# An antibody Fv against a PqqD family protein

The starting design was an antibody Fv, its heavy chain (HC) and light chain (LC) set against a PqqD family protein from Alphaproteobacteria. All structures and binding effects here were computed rather than measured, and may be mistaken.

Target, possibly one domain of the protein: MVTIDTVLVRTDHCLVSEIDNELVMMDVQSGHYFTLDAIGNNIWNRLEQPVRVGDLCVILEQAYAAPLDVITADVLRLLDSMAGEGLVKVAA

Starting design: VH: QVQLVQSGAEVKKPGASVKVSCKASGYSFTLMQLHWVRQAPGQRLEWMGWIFSPDDTTKYSQKFQGRVTITRDTSASTAYMELSSLRSEDTAVYYCAGDPLRGFRSIDMAYWGQGTLVTVSS VL: DIQMTQSPSTLSASVGDRVTITCRASQSISKYLAWYQQKPGKAPKLLIYDASNLLSGVPSRFSGSGSGTEFTLTISSLQPDDFATYYCQQSHSAPRTFGQGTKVEIK

Predicted starting complex, target first:
Amino acid sequence: MVTIDTVLVRTDHCLVSEIDNELVMMDVQSGHYFTLDAIGNNIWNRLEQPVRVGDLCVILEQAYAAPLDVITADVLRLLDSMAGEGLVKVAA
Amino acid sequence: QVQLVQSGAEVKKPGASVKVSCKASGYSFTLMQLHWVRQAPGQRLEWMGWIFSPDDTTKYSQKFQGRVTITRDTSASTAYMELSSLRSEDTAVYYCAGDPLRGFRSIDMAYWGQGTLVTVSS
Amino acid sequence: DIQMTQSPSTLSASVGDRVTITCRASQSISKYLAWYQQKPGKAPKLLIYDASNLLSGVPSRFSGSGSGTEFTLTISSLQPDDFATYYCQQSHSAPRTFGQGTKVEIK
């Protein structure tokens, strides 16, 4: 379970295509397809390097001018889904 | 309503090639991963490969690597599978199958063509 | 390649029976298992994906369970339309592989 103290990084085994600021991605190991909307695309880009989830949420609060608690809930939900599909991993 | 319609049955001699078409309608062709699966008489289903719709990246089963080519023509909403150097054991029904991208993650091969019988005989 | 083994190969049953088909993977495939129904001369029909998720329009008498290496398809009360061959398929890694099939026949 991903928490605000978890440090995450995206995997390197996805093919990614951007369409209208959204992503269509394929895990080359499984062939499973995924989509991320514009906010998810932003998160994916920021996960190129390890980032603490709490710090990511603060950055997104500033970028989207939305309440931090709403941002945090949505980010944790998305990152749990991504972790469940192997798109992100815990970094040291 | 999603439909996948395949080209008709073919009879080939050993050493020839066959190219089977699969025309899609009722869904955005660019949002569907397409697979090719075959079934020899009395045998299990056998996956041959897929094509990744956004950029036409392909993956092939190692068994068919070097003999299979999967392509698509987005303007015609049609995918193709070409199998070369045919042998008698390639006699099978060849299916195209669509895995549509919906929501966060794709489902699996939810839509199937009617199948194309390819008979390889001397 | 991940080997998929189904049991039984053939099953005789009557309308109303509870039917269970099993599928074993040679290595863990997590939840990434699909079940298909196929009738003679027809293409396979997807019933279940991710081990337990019923595809829209599939009757609720079909259910799936399992994870890792052991999976089951259950038909709670067999109907005349359910006499067919059933295949499991793993989507964990390429090449995607199918079981050898289970033929469900009328008793």

Numbering runs sequentially along each chain, and residues without an HC or LC label belong to the target. HC CDR3 lay along the target strand carrying His32, Tyr33, Phe34 and Thr35, with HC Phe104 reaching a neighboring helix. HC CDR2 covered Leu15, Val24 and Met26, while HC Arg105 and LC Lys31 formed salt bridges with Glu85. This design was the first reference, the best so far against which each mutant was compared.

## Mutant 1

Under asparagine in place of HC Trp50, methionine in place of HC Phe52 and tyrosine in place of LC His92, predicted affinity went down sharply. The two HC aromatics had covered the surface around Met26, while LC His92 had only grazed the target. Losing those rings may have mattered, but the mutant could not be placed reliably.

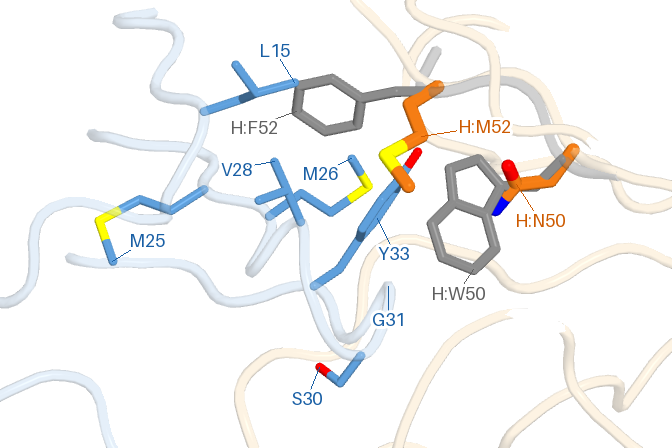
HC Trp50Asn and Phe52Met laid onto the earlier pose near Met26 and Tyr33, with old side chains gray, new ones orange and target residues blue. The close-ups each come from a single predicted structure, whose polar contacts are dashed; some don't hold up in repeat predictions, and the text doesn't count them.

## Mutant 2

With leucine in place of HC Gln33, in CDR1, predicted affinity rose greatly. Glutamine had hydrogen-bonded to the Gly31 backbone and rested against Tyr33. Leucine gave up the bond and packed against both, suggesting that nonpolar contact suited this spot better. This mutant became the reference.

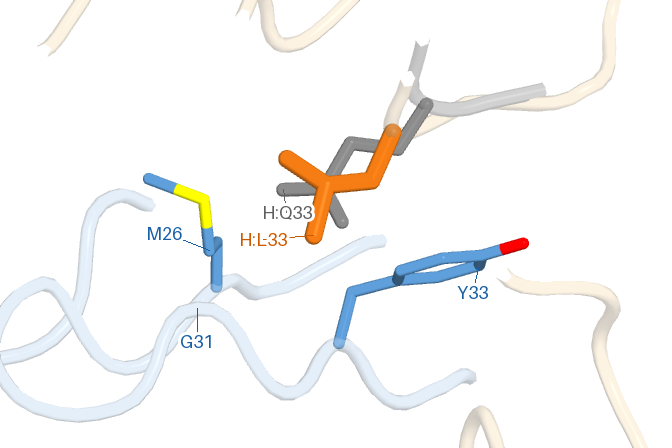
HC Gln33Leu beside Met26, Gly31 and Tyr33.

## Mutant 3

With serine in place of HC Leu101, tyrosine in place of HC Asp108 and asparagine in place of LC Ser93, the modelled grip was far looser. HC Leu101 had packed against Tyr33 and Thr35, whereas serine merely brushed Thr35. The other two positions made little contact, so lost packing was a plausible, though unisolated, cause.

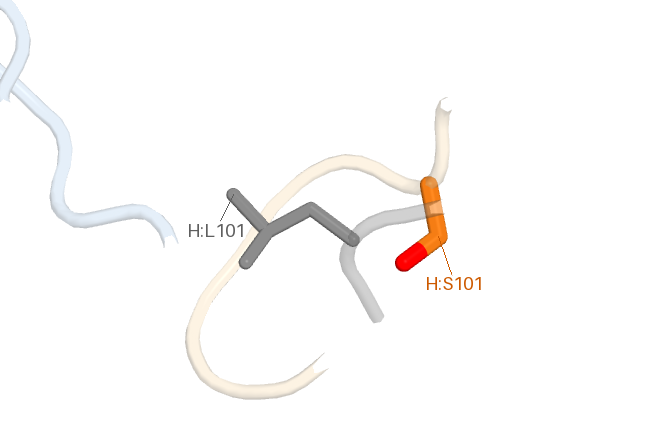
HC Leu101Ser, with the old binder laid onto the new pose and no target residue near enough to draw.

## Mutant 4

As for phenylalanine in place of HC Leu33, the binder was predicted to bind much worse. The ring still met Gly31 and Tyr33 and added Met26, but HC Trp50 and LC Arg96 lost their contacts with Ser30. The larger side chain probably crowded its neighbors.

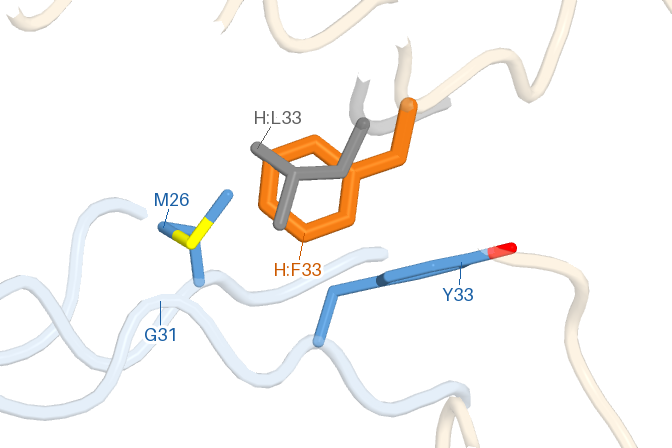
HC Leu33Phe beside Met26, Gly31 and Tyr33.

## Mutant 5

Under leucine in place of HC Phe104, asparagine in place of LC Tyr32 and aspartate in place of LC Ser93, computed affinity went down. Leucine kept the backbone bond to Thr35 but lost the ring's packing against Phe34, Leu36, Ser81, Met82 and Leu87. LC Asn32 bonded to His32, where tyrosine had bonded to Glu85. Either change could have contributed.

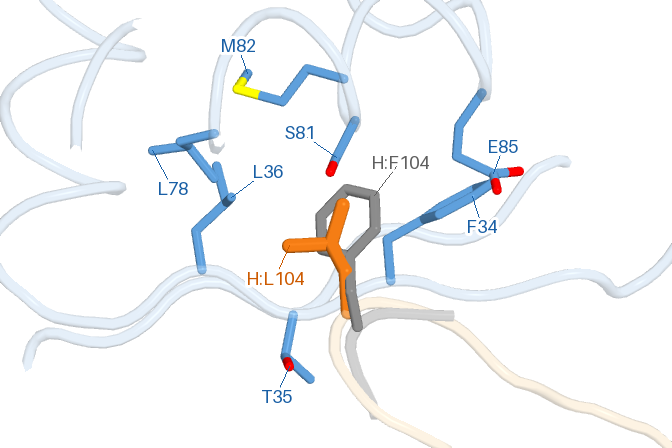
HC Phe104Leu near Phe34, Leu36 and Met82.

## Mutant 6

With leucine in place of HC Pro54, asparagine in place of HC Asp55 and valine in place of HC Pro100, predicted affinity rose. HC Leu54 packed against Ser17 and Val24, which proline had only skimmed, while the other two positions stayed peripheral. The backbones of HC Leu31, Leu33 and Asp99 now hydrogen-bonded to Tyr33. Better packing or loop rearrangement may have helped, and all three edits passed into the new reference.

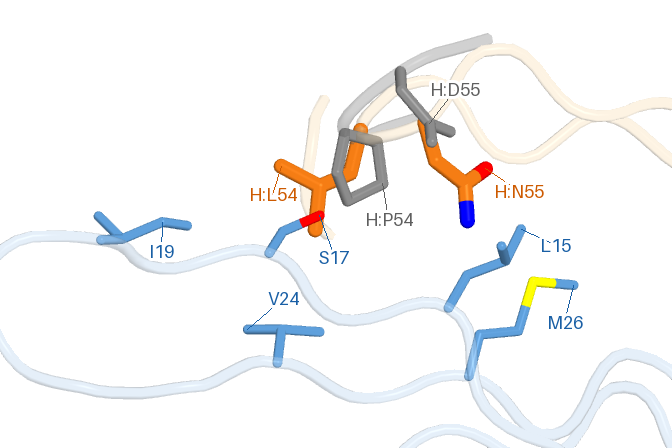
HC Pro54Leu and Asp55Asn near Leu15, Ser17 and Val24.

## Mutant 7

With phenylalanine in place of HC Leu101, asparagine in place of HC Gly103 and isoleucine in place of HC Ser106, the predicted grip was much looser. Phenylalanine lost leucine's packing along Tyr33 to Thr35, and asparagine found no lasting partner. Isoleucine kept the backbone pairing with Tyr33 but lacked serine's hydroxyl bond. The loop apparently accommodated this combination poorly.

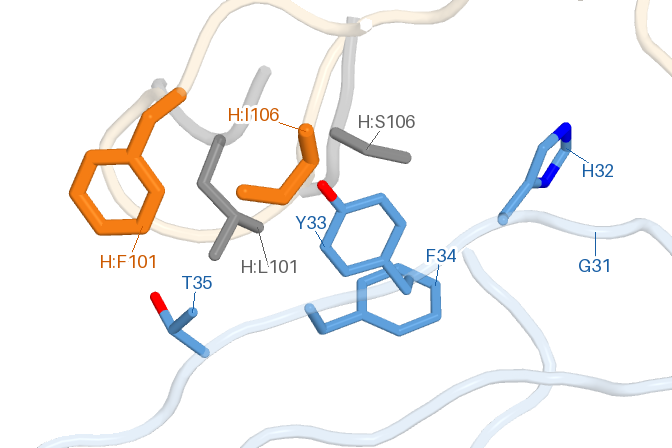
HC Ser106Ile and Leu101Phe near Tyr33, Phe34 and Thr35.

## Mutant 8

As for alanine in place of HC Leu54, phenylalanine in place of HC Ser106 and glutamine in place of LC Arg96, modelled binding ended up worse. Alanine no longer reached Ser17 or Val24, and glutamine lost arginine's bond to the Ser30 backbone. HC Phe106 spread over Tyr33 to Thr35 while HC Leu101 lost contact there, suggesting competition for one surface.

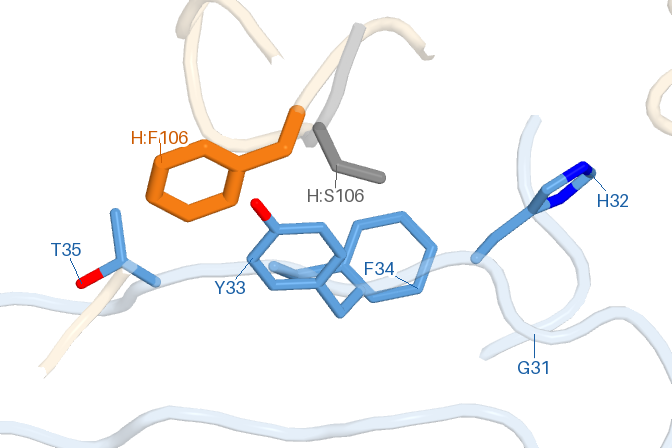
HC Ser106Phe beside Tyr33, Phe34 and Thr35.

## Mutant 9

Under lysine in place of HC Leu31, glutamine in place of HC Phe104 and methionine in place of HC Ser106, expected affinity went down. Lysine reached Ile19, and methionine traded the hydroxyl bond for contact with His32. Glutamine added a bond to the Thr35 backbone but packed only against Phe34, probably a poor exchange for the ring's broad nonpolar contact.

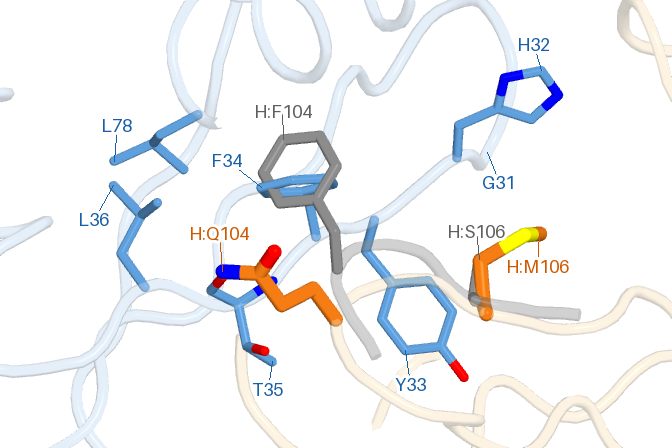
HC Phe104Gln and Ser106Met near Tyr33, Phe34 and Thr35.

## Mutant 10

With glutamate in place of HC Leu33, phenylalanine in place of HC Val100 and glutamine in place of LC Arg96, predicted affinity fell steeply. HC Glu33 still touched Tyr33 but lost the backbone bond to it, and partly burying a charge may have been costly. The Ser30 bond also disappeared, while HC Phe100, like valine, only grazed Tyr33.

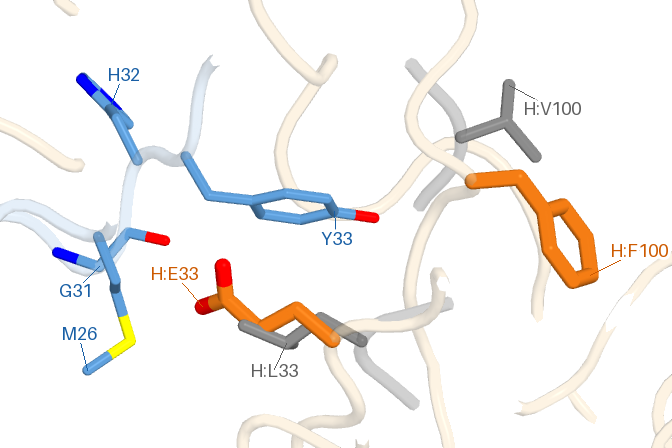
HC Leu33Glu and Val100Phe near Gly31, His32 and Tyr33.

## Mutant 11

With glutamate in place of HC Met32, threonine in place of HC Asp99 and asparagine in place of HC Val100, the computed grip was looser. Threonine lost aspartate's packing and backbone bond to Tyr33, and HC Leu33 also let go of that residue. The other two positions had scarcely touched it, so the edits may have acted partly through loop shape.

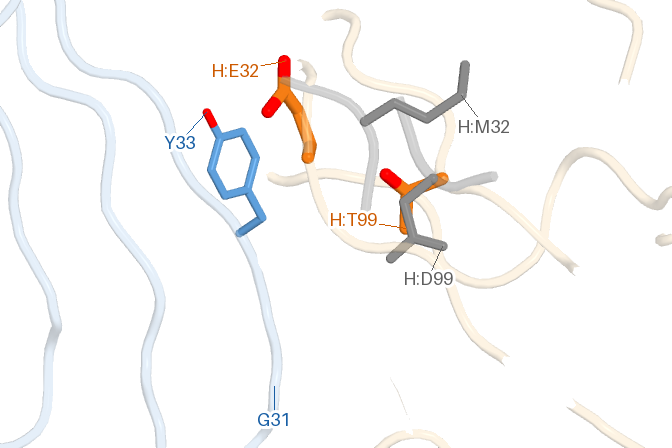
HC Asp99Thr and Met32Glu near Gly31 and Tyr33.

## Mutant 12

As for histidine in place of HC Arg102, the binder was predicted to bind about as well as before. Neither side chain made lasting contact with the target, which probably explained the tolerance. The reference was retained.

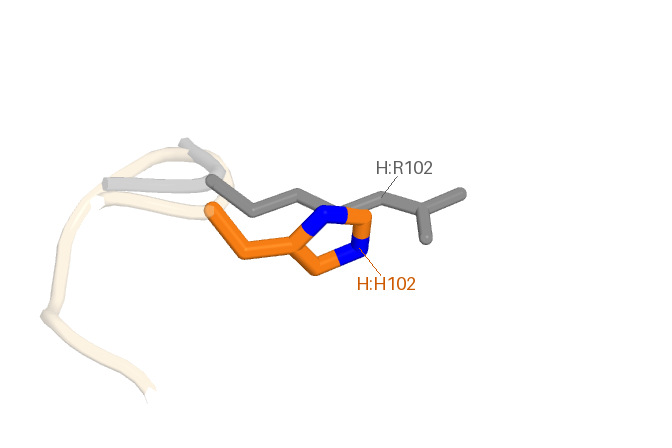
HC Arg102His, with no target residue near enough to draw.

## Mutant 13

Under proline in place of HC Ser53, predicted affinity held steady. Neither residue engaged the target. Nearby binder residues gained contacts with Val24 and Met26 without evident benefit, and the edit was not kept.

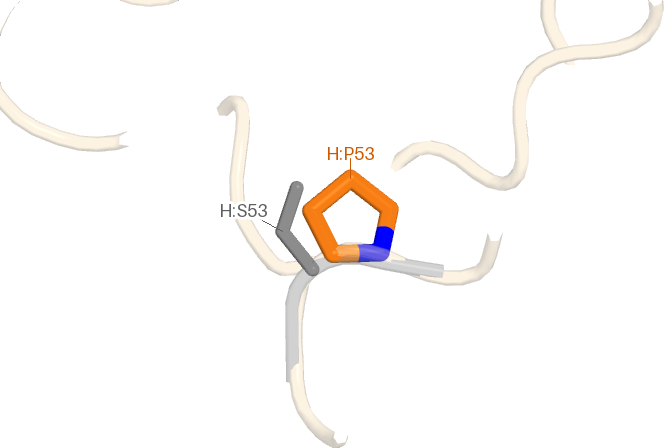
HC Ser53Pro, with no target residue close enough to show.

## Mutant 14

With threonine in place of HC Arg105, arginine in place of HC Ser106 and methionine in place of LC Lys31, modelled affinity stayed level. Both salt bridges to Glu85 vanished, but HC Thr105 bonded to the Tyr33 backbone and HC Arg106 to His32. These bonds may have compensated, or the bridges may have contributed little. The reference stood.

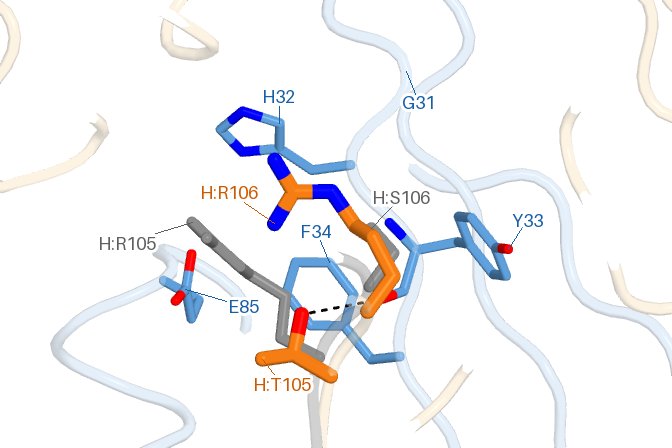
HC Ser106Arg and Arg105Thr near His32, Tyr33 and Glu85.

## Mutant 15

With valine in place of HC Leu31, tryptophan in place of HC Leu101 and phenylalanine in place of HC Arg105, the expected grip was far looser. The original residues had engaged His32 to Thr35 and Glu85. Two bulky rings may have overfilled this region, but no dependable pose emerged to explain the result.

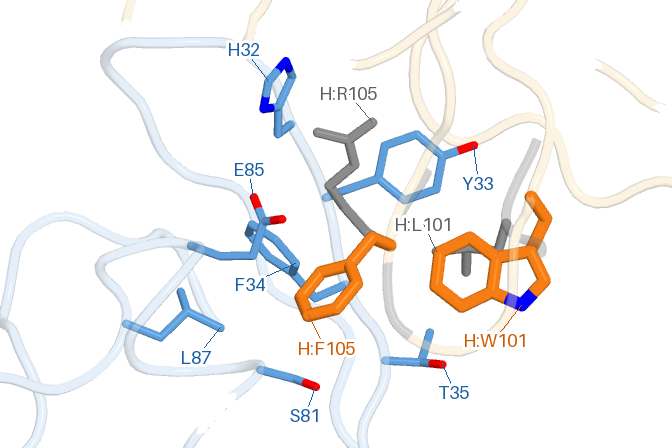
HC Arg105Phe and Leu101Trp near Phe34, Thr35 and Glu85.

## Mutant 16

As for tyrosine in place of HC Phe104, predicted binding ended up worse. Tyrosine retained Phe34 and the Thr35 backbone bond but lost Leu36, Leu87 and the helix from Leu78 to Glu85. This largely nonpolar pocket seemed unable to accommodate even an added hydroxyl.

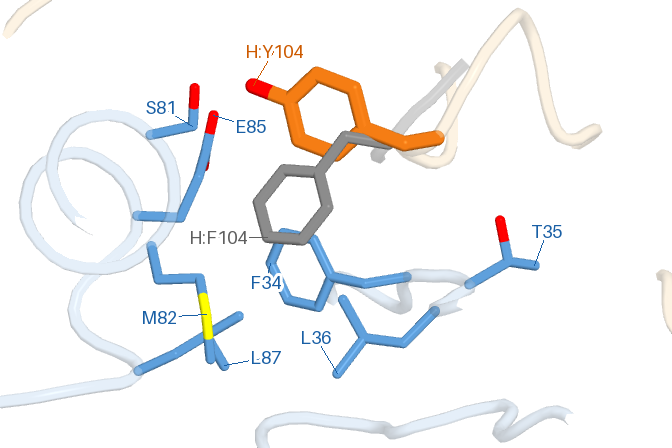
HC Phe104Tyr near Phe34, Leu36, Met82 and Leu87.

## What the predictions favored

The best design was mutant 6, carrying HC Leu33, Leu54, Asn55 and Val100. It had a confidently modelled interface and was predicted to bind far better than the start.

Final design: VH: QVQLVQSGAEVKKPGASVKVSCKASGYSFTLMLLHWVRQAPGQRLEWMGWIFSLNDTTKYSQKFQGRVTITRDTSASTAYMELSSLRSEDTAVYYCAGDVLRGFRSIDMAYWGQGTLVTVSS VL: DIQMTQSPSTLSASVGDRVTITCRASQSISKYLAWYQQKPGKAPKLLIYDASNLLSGVPSRFSGSGSGTEFTLTISSLQPDDFATYYCQQSHSAPRTFGQGTKVEIK

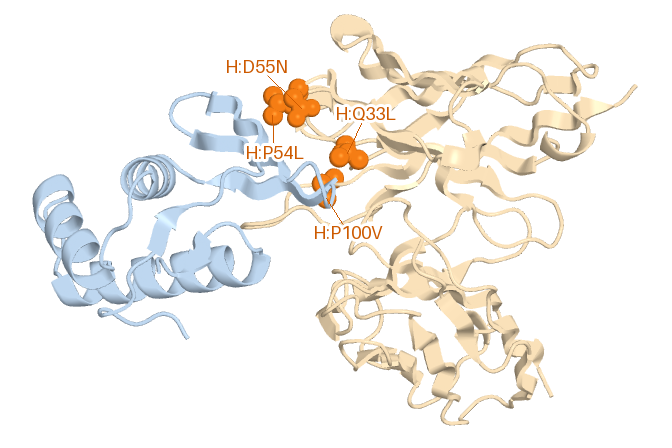
The final complex, with the target pale blue, the binder pale orange and side chains differing from the start as orange spheres.

The predictions favored closely fitted nonpolar side chains around the target's Tyr33 to Thr35 strand. Single edits gave the firmest evidence: leucine at HC 33, against Tyr33, was preferred to glutamine or phenylalanine, and phenylalanine at HC 104, between Phe34 and the helix, was preferred to tyrosine.

Combined edits gave more tentative support to leucine at HC 54 and 101, aromatics at HC 50 and 52, aspartate at HC 99 and arginine at LC 96. HC Ser106 supplied backbone pairing that survived every replacement, and its small size may have left room for HC Leu101. The Glu85 salt bridges appeared replaceable, and HC 53 and 102 each tolerated the edit tried. The changes to avoid were extra bulk or charge at HC 33, polar or smaller side chains at HC 104, and probably both shrinking and enlarging HC Leu101.